The target is an OmpA family protein from Vibrio.

Target sequence: VSDIYALLNIDNQFAVDSAEIHPKYMGHLAEAAYILRDHPNLSLVVTGHADATGTPDYNQKLAQARAEQVKRYLTVFGITSERVTTKSVGDNLPLYEGETSAVRLTNRRVSIEVISPNSDSDSSINRNPTAGGAL

Starting binder sequence: QEMAELLLAAAMMMENAPEEDREEYARLKRRYERALEEGDLDEEVEEEFESQIMRVMDKVVDRKEAAQ

The predicted pose of the binder on its target:
Amino acid sequence: VSDIYALLNIDNQFAVDSAEIHPKYMGHLAEAAYILRDHPNLSLVVTGHADATGTPDYNQKLAQARAEQVKRYLTVFGITSERVTTKSVGDNLPLYEGETSAVRLTNRRVSIEVISPNSDSDSSINRNPTAGGAL
Amino acid sequence: QEMAELLLAAAMMMENAPEEDREEYARLKRRYERALEEGDLDEEVEEEFESQIMRVMDKVVDRKEAAQ
């Protein structure tokens, strides 16, 4: 489970004004989907983000498009659409504050939570990332 | 290696892709493999192959969405 979380939250940035998935992240999506086939109880929440450039409405739509693109690929890789929820926070949840190019790049991303539908599961899912996510 | 991961993703997608897309990918993959064997890959050429593979994958995604 922590393998899935790490795969989905590394190399997850986007270019300016783009929802095109980077080739390296495409590989991560496919590998995660392969693992997820063996864990049918797990679901994903894909949250789109934008940097703070542009209007809030534009950023909301762009962030949603990013999350939807990720969902489309996961679905084509064999994960049923009911297992993937998309949402957008636009530029409202920056990873870092600021207006430098480096900050904007890190904020142009998707972030992914791995969800067990039964909260009594003891698996290494997203709600245990501090316990299982030490690098 | 980035290309190896992309090729695996493409192969996984092509298992259930329309025949047209599978044939396009197969031709592209053979071109990439030949370039690799002949030592004709530099960074720019590899990026072009990545772009072409991504476009085939985008077509598969678009076709599957349109068929729903």
């Amino acid at each position: 489970v922590s393998d899935i979380y790490a795969l989905l939250n590394i190399d997850n940035q986007f270019a300016v004004d783009s929802a095109e998935i980077h080739p390296k992240y495409m590989g991560h999506l496919a590998e995660a989907a392969y693992i997820l086939r063996d864990h049918p109880n797990l679901s994903l929440v894909v949250t789109g983000h934008a940097d703070a450039t542009g209007t809030p409405d534009y950023n909301q739509k762009l962030a949603q498009a990013r999350a939807e693109q990720v969902k489309r690929y996961l679905t084509v890789f064999g994960i049923t659409s009911e297992r993937v929820t998309t949402k957008s926070v636009g530029d409202n949840l920056p990873l870092y504050e600021g207006e430098t190019s480096a900050v904007r790049l890190t904020n142009r991303r998707v972030s992914i939570e791995v969800i067990s539908p039964n909260s009594d599961s003891d698996s290494s899912i997203n709600r245990n990332p501090t316990a299982g996510g030490a690098l | 290696q980035e290309m190896a991961e992309l090729l695996l993703a493409a192969a996984m997608m092509m298992e259930n892709a329309p025949e047209e897309d599978r044939e396009e990918y197969a031709r592209l993959k053979r071109r990439y493999e030949r370039a690799l064997e002949e030592g004709d890959l530099d960074e720019e050429v590899e990026e072009e192959f990545e772009s072409q593979i991504m476009r085939v994958m985008d077509k598969v995604v678009d076709r599957k969405e349109a068929a729903q």

All structures and binding effects described here are computed predictions, not measurements.

The first mutant, E2Y/L6F, is predicted to bind more strongly than its parent, the starting design. In the binder's first helix, Glu2 lay against the target's Lys24 and hydrogen-bonded to its backbone. Tyr2 gives up that bond but spreads across His22, Pro23 and Lys24. Phe6 covers the target's Pro23 and Met26, as Leu6 did, while the binder's Met54 loses touch with Pro23. Flat rings plausibly suit the exposed proline, though neither mutation can be credited alone. Both carry forward in the new parent.

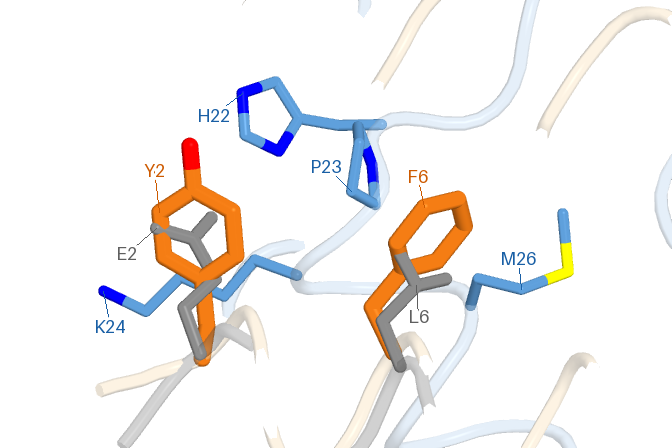
E2Y/L6F beside target His22, Pro23, Lys24 and Met26, with old side chains gray, new ones orange and target residues blue. Each close-up shows one of several predicted models, with close polar atoms joined by dashes; the description keeps to bonds found in a majority of the models.

Should Y2D be adopted, the target is expected to be held more weakly. Asp2 makes no lasting contact where the tyrosine spanned the target's His22 to Lys24. An acid might seem a natural partner for that lysine, but this one is probably too short to replace the ring's packing. Tyr2 stays.

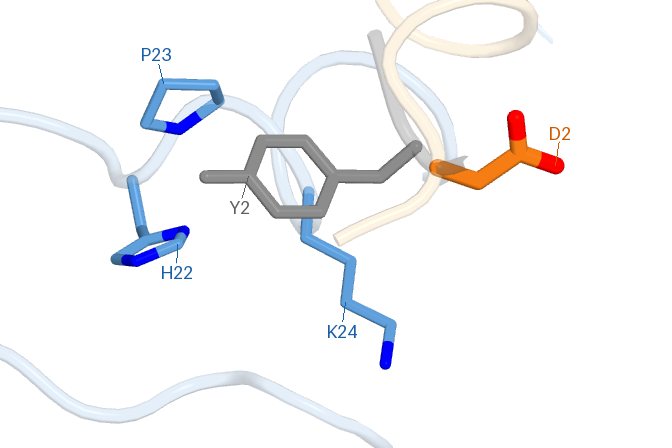
Y2D with target His22, Pro23 and Lys24.

Per the model, binding after D58N moves upward relative to the parent. Asp58, in the binder's third helix, hydrogen-bonded to the target's Tyr73 but sat close to the like charge of its Glu20. Asparagine has nearly the same shape and keeps the bonds to Tyr73, so the gain likely comes from relieving the repulsion. This mutant becomes the parent.

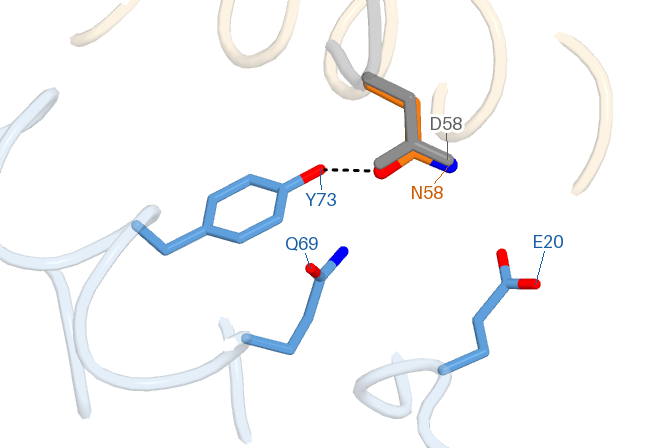
D58N with target Glu20, Gln69 and Tyr73.

The E50R mutant is computed to bind far more weakly than the parent. Glutamate and arginine both rest against the target's Pro23 from this third-helix position, so the contacts do not explain the drop. The charge reversal may be responsible, and Glu50 is retained.

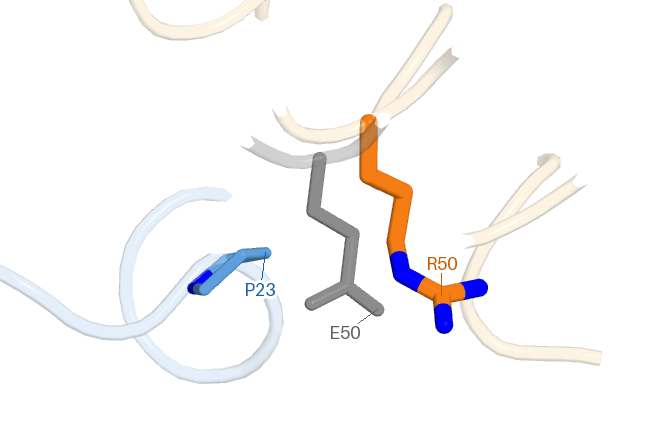
E50R with target Pro23.

With Y2F/M13E, the predicted hold on the target is much weaker. No reliable bound arrangement emerges, so the new contacts are unknown. The pair removes the hydroxyl from Tyr2 and puts a charge where Met13, in the first helix, lay against the target's Tyr73, Val76 and Phe77. Burying a carboxylate there seems the likelier cost, but the two effects are not separated. Neither mutation is kept.

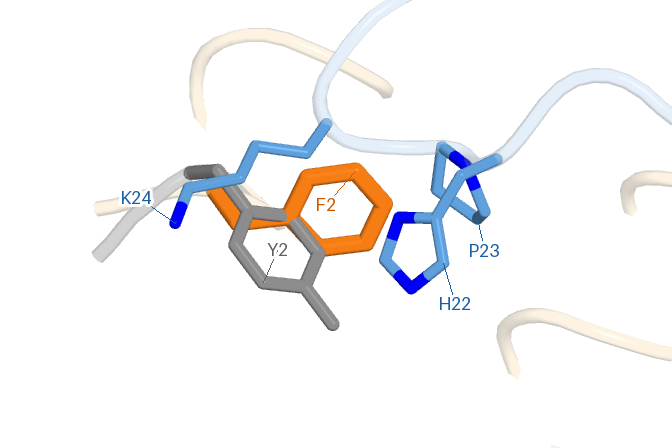
Y2F, from the mutant laid onto the parent's pose, with target His22, Pro23 and Lys24.

Modelled binding moves downward after V61F. In the third helix, Phe61 meets the same target residues as the valine: Arg72, Tyr73 and Val76. Elsewhere, the binder's Tyr2 loses His22, Phe6 loses Met26 and Met57 loses Tyr73. Its Leu8 gains contact with the target's Glu31 and Glu15 pairs with Arg37, but Glu5 comes near the like-charged Glu31. The larger ring appears to shift the whole binder, and Val61 stays.

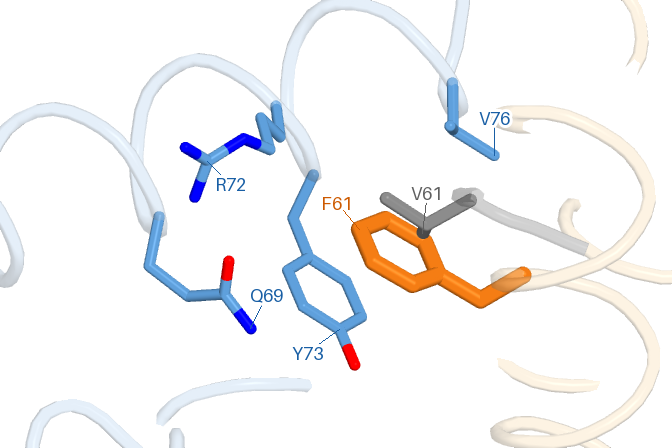
V61F with target Gln69, Arg72, Tyr73 and Val76.

The M13A mutant binds more strongly than the parent in the prediction. Alanine only grazes the target's Val76 and Phe77 and gives up the methionine's contact with Tyr73, while the binder's Glu15 gains a salt bridge to the target's Arg37. Methionine may have been crowding this spot, with the smaller residue letting the helix settle. Ala13 is carried forward.

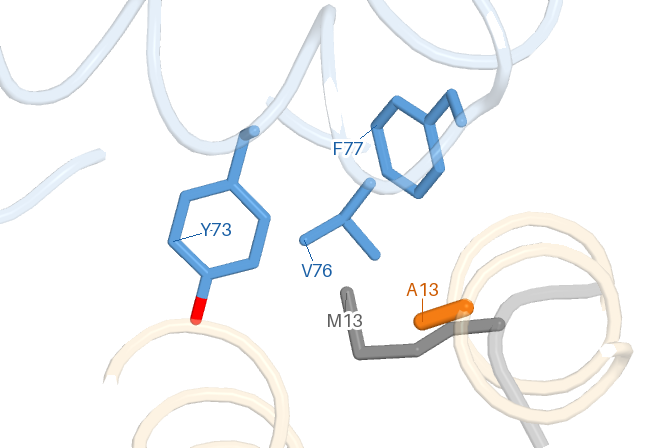
M13A with target Tyr73, Val76 and Phe77.

Should A9K/M12Y be adopted, the target is predicted to be held far more weakly, and the model cannot place the binder with confidence. In the parent's first helix, Ala9 faces the target's Met26 and Phe77, and Met12 lies across Ala30, Tyr34 and Phe77. A long, charged lysine or a rigid tyrosine could each disturb this close, nonpolar fit, and either may be to blame. The parent is unchanged.

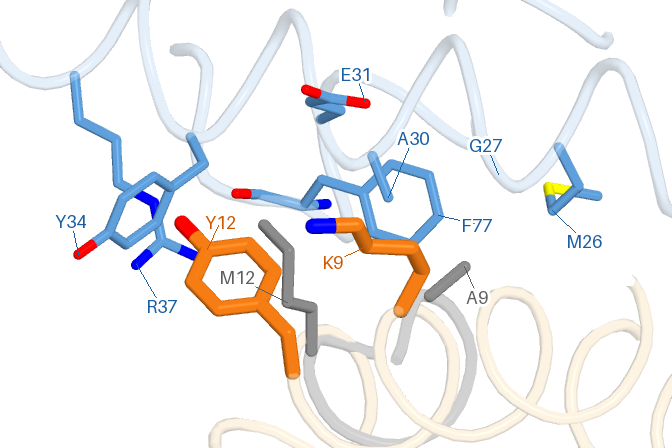
A9K/M12Y, laid onto the parent's pose, with target Met26, Gly27, Ala30, Glu31, Tyr34, Arg37 and Phe77.

Per the model, binding after M54F falls steeply. Met54, in the third helix, touches the target's Met26, and phenylalanine reaches Pro23 as well. Farther along that helix, however, Asn58 loses its backbone hydrogen bond to the target's Tyr73 and Lys64 parts from Thr75. A stiff ring may displace the helix where a flexible methionine fits. Met54 remains.

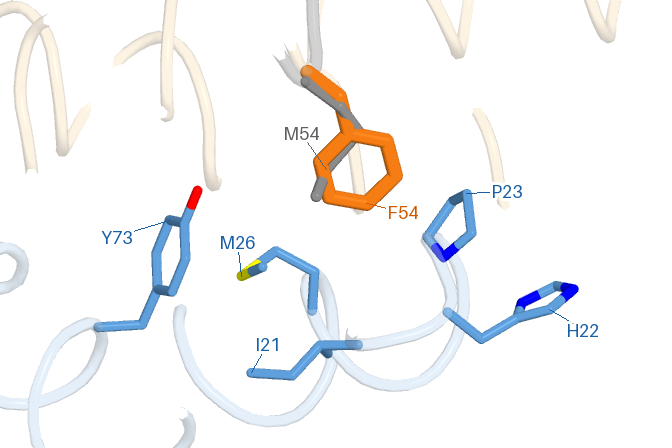
M54F with target Ile21, His22, Pro23, Met26 and Tyr73.

The F6H mutant is predicted to bind much more weakly than the parent. Histidine keeps the target's Pro23 but loses Met26, which both leucine and phenylalanine reached. The binder's Glu5, Leu8 and Met12 pick up Gly27, Glu31 and Ala33, respectively, while Glu50 leaves Pro23 and Asn58 loses its backbone bond to Tyr73. Position 6 seems to need a hydrophobic side chain, for which a polar ring is a poor substitute. Phe6 stays.

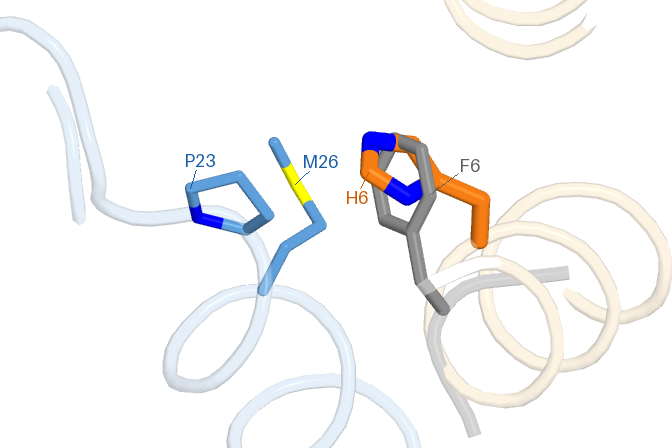
F6H with target Pro23 and Met26.

Adopting Y2R/M12S is expected to loosen the hold on the target greatly, and no dependable complex is predicted. The binder loses both the ring over the target's His22 to Lys24 and the methionine across Ala30, Tyr34 and Phe77. Serine is probably too small and polar to cover the latter patch, though its share of the loss is not isolated. Both mutations are dropped.

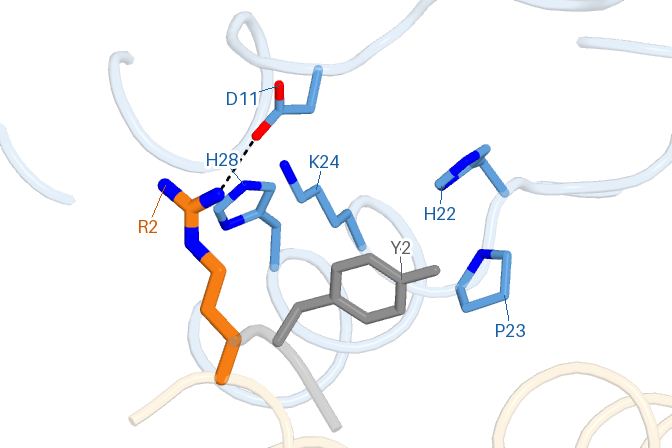
Y2R with target Asp11, His22, Pro23, Lys24 and His28.

Computed binding after E15Y moves neither clearly up nor down. Glu15, in the first helix, forms a salt bridge with the target's Arg37, whereas tyrosine finds no steady partner. The bridge therefore seems to be worth little, as is common for exposed ion pairs, and is unlikely to explain the M13A gain by itself. The parent keeps Glu15.

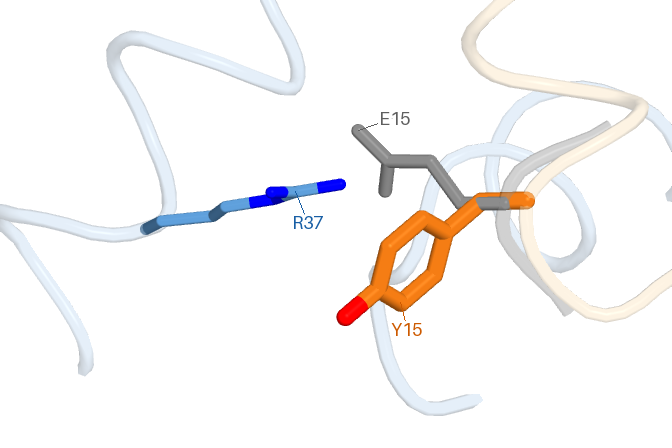
E15Y with target Arg37.

The K64F mutant is modelled to bind more strongly than the parent. Near the end of the third helix, lysine and phenylalanine both lie against the target's Thr75 and Val76. The ring probably covers their methyl groups better, without bringing a charge along. This mutant becomes the parent.

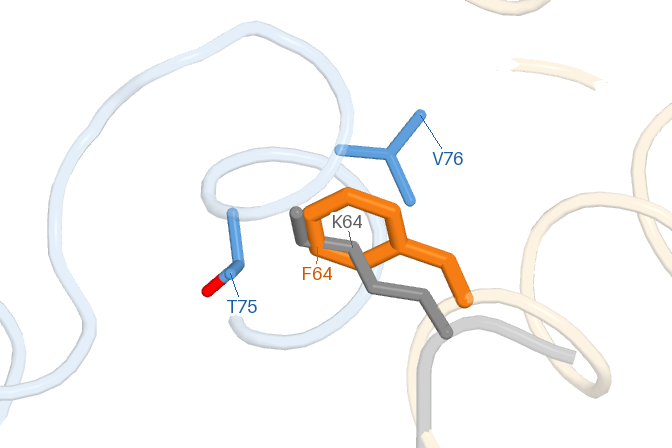
K64F with target Thr75 and Val76.

Should E5S/A35Q be adopted, the target is predicted to be held about equally tightly. Glu5, in the first helix, only brushed the target's Gly27, while serine sits against Gly27 and Glu31. Position 35, in the second helix, has no regular contact with the target as either residue. The added contact brings no evident benefit in this pairing, and neither mutation is kept.

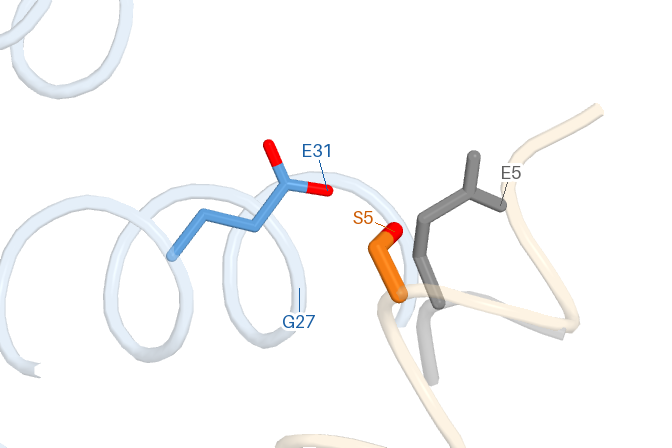
E5S with target Gly27 and Glu31.

Per the model, binding after Y2R alone moves downward. Arginine leaves the target's His22 and Pro23 and only skims Lys24, whose positive charge it shares. Since aspartate also fares worse here, the ring's packing seems to matter more than either charge. The drop is smaller than for Y2R/M12S, hinting that losing Met12 added to that result, although the parents differ. Tyr2 stays.

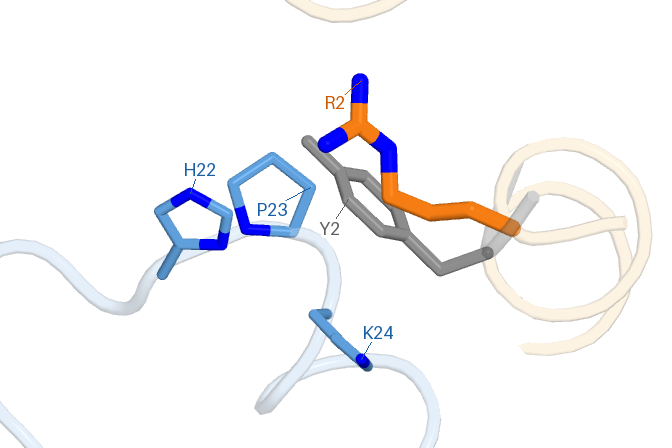
Y2R with target His22, Pro23 and Lys24.

The A67L mutant is predicted to bind about as strongly as the parent. Neither residue, at the tip of the third helix, makes sustained contact with the target, so the extra hydrophobic bulk presumably has nothing to cover. Ala67 is retained.

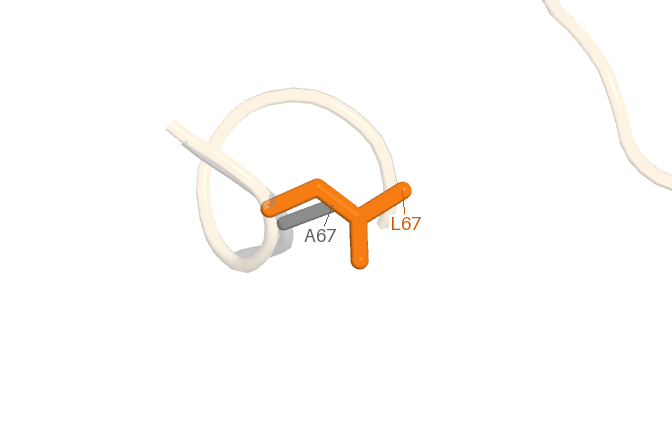
A67L, with no target residue close enough to be drawn.

The best design overall is E2Y/L6F/M13A/D58N/K64F, which is predicted to bind far more strongly than the starting design.

Final binder sequence: QYMAEFLLAAAMAMENAPEEDREEYARLKRRYERALEEGDLDEEVEEEFESQIMRVMNKVVDRFEAAQ

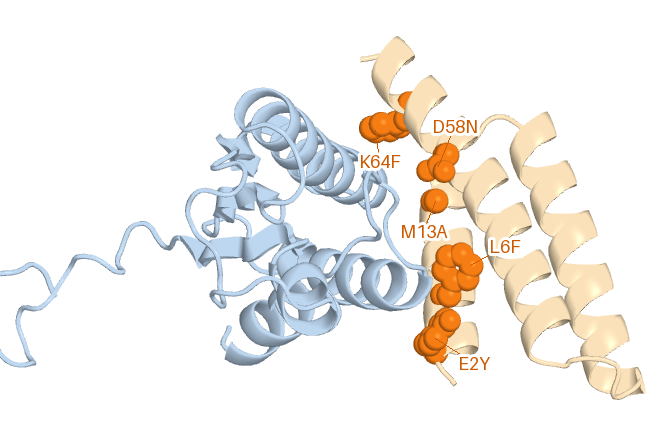
The whole final complex, with the target pale blue, the binder pale orange and side chains that differ from the start as orange spheres.

The predictions favor a binder that covers this target's largely nonpolar helical face with side chains matched to the room available. On the binder's first helix, that means tyrosine at position 2 over the target's His22, Pro23 and Lys24, and a hydrophobic residue such as phenylalanine at 6 over Pro23 and Met26. Alanine is favored at 13. Ala9 against Met26 and Met12 across Ala30, Tyr34 and Phe77 look worth keeping, though they were changed only in double mutants.

On the third helix, the model prefers flexible Met54 beside the target's Met26, compact Val61 against Arg72, Tyr73 and Val76, and aromatic Phe64 over Thr75 and Val76. Neutral Asn58 hydrogen-bonds to the target's Glu20, Gln69 and Tyr73 in the final complex. The binder's Met57 lies on Met26 and Tyr73, and its Asp62 and Glu65 form salt bridges with Arg72, but these positions are untested.

The predictions argue against aspartate or arginine at binder position 2, histidine at 6, arginine at 50, phenylalanine at 54 or 61, and an acid at 58 next to the target's Glu20. They also suggest caution with charges at 9 and 13. The changes tried at 5, 15, 35 and 67 make little predicted difference, and an added contact is no assurance of a gain when the rest of the interface shifts to accommodate it.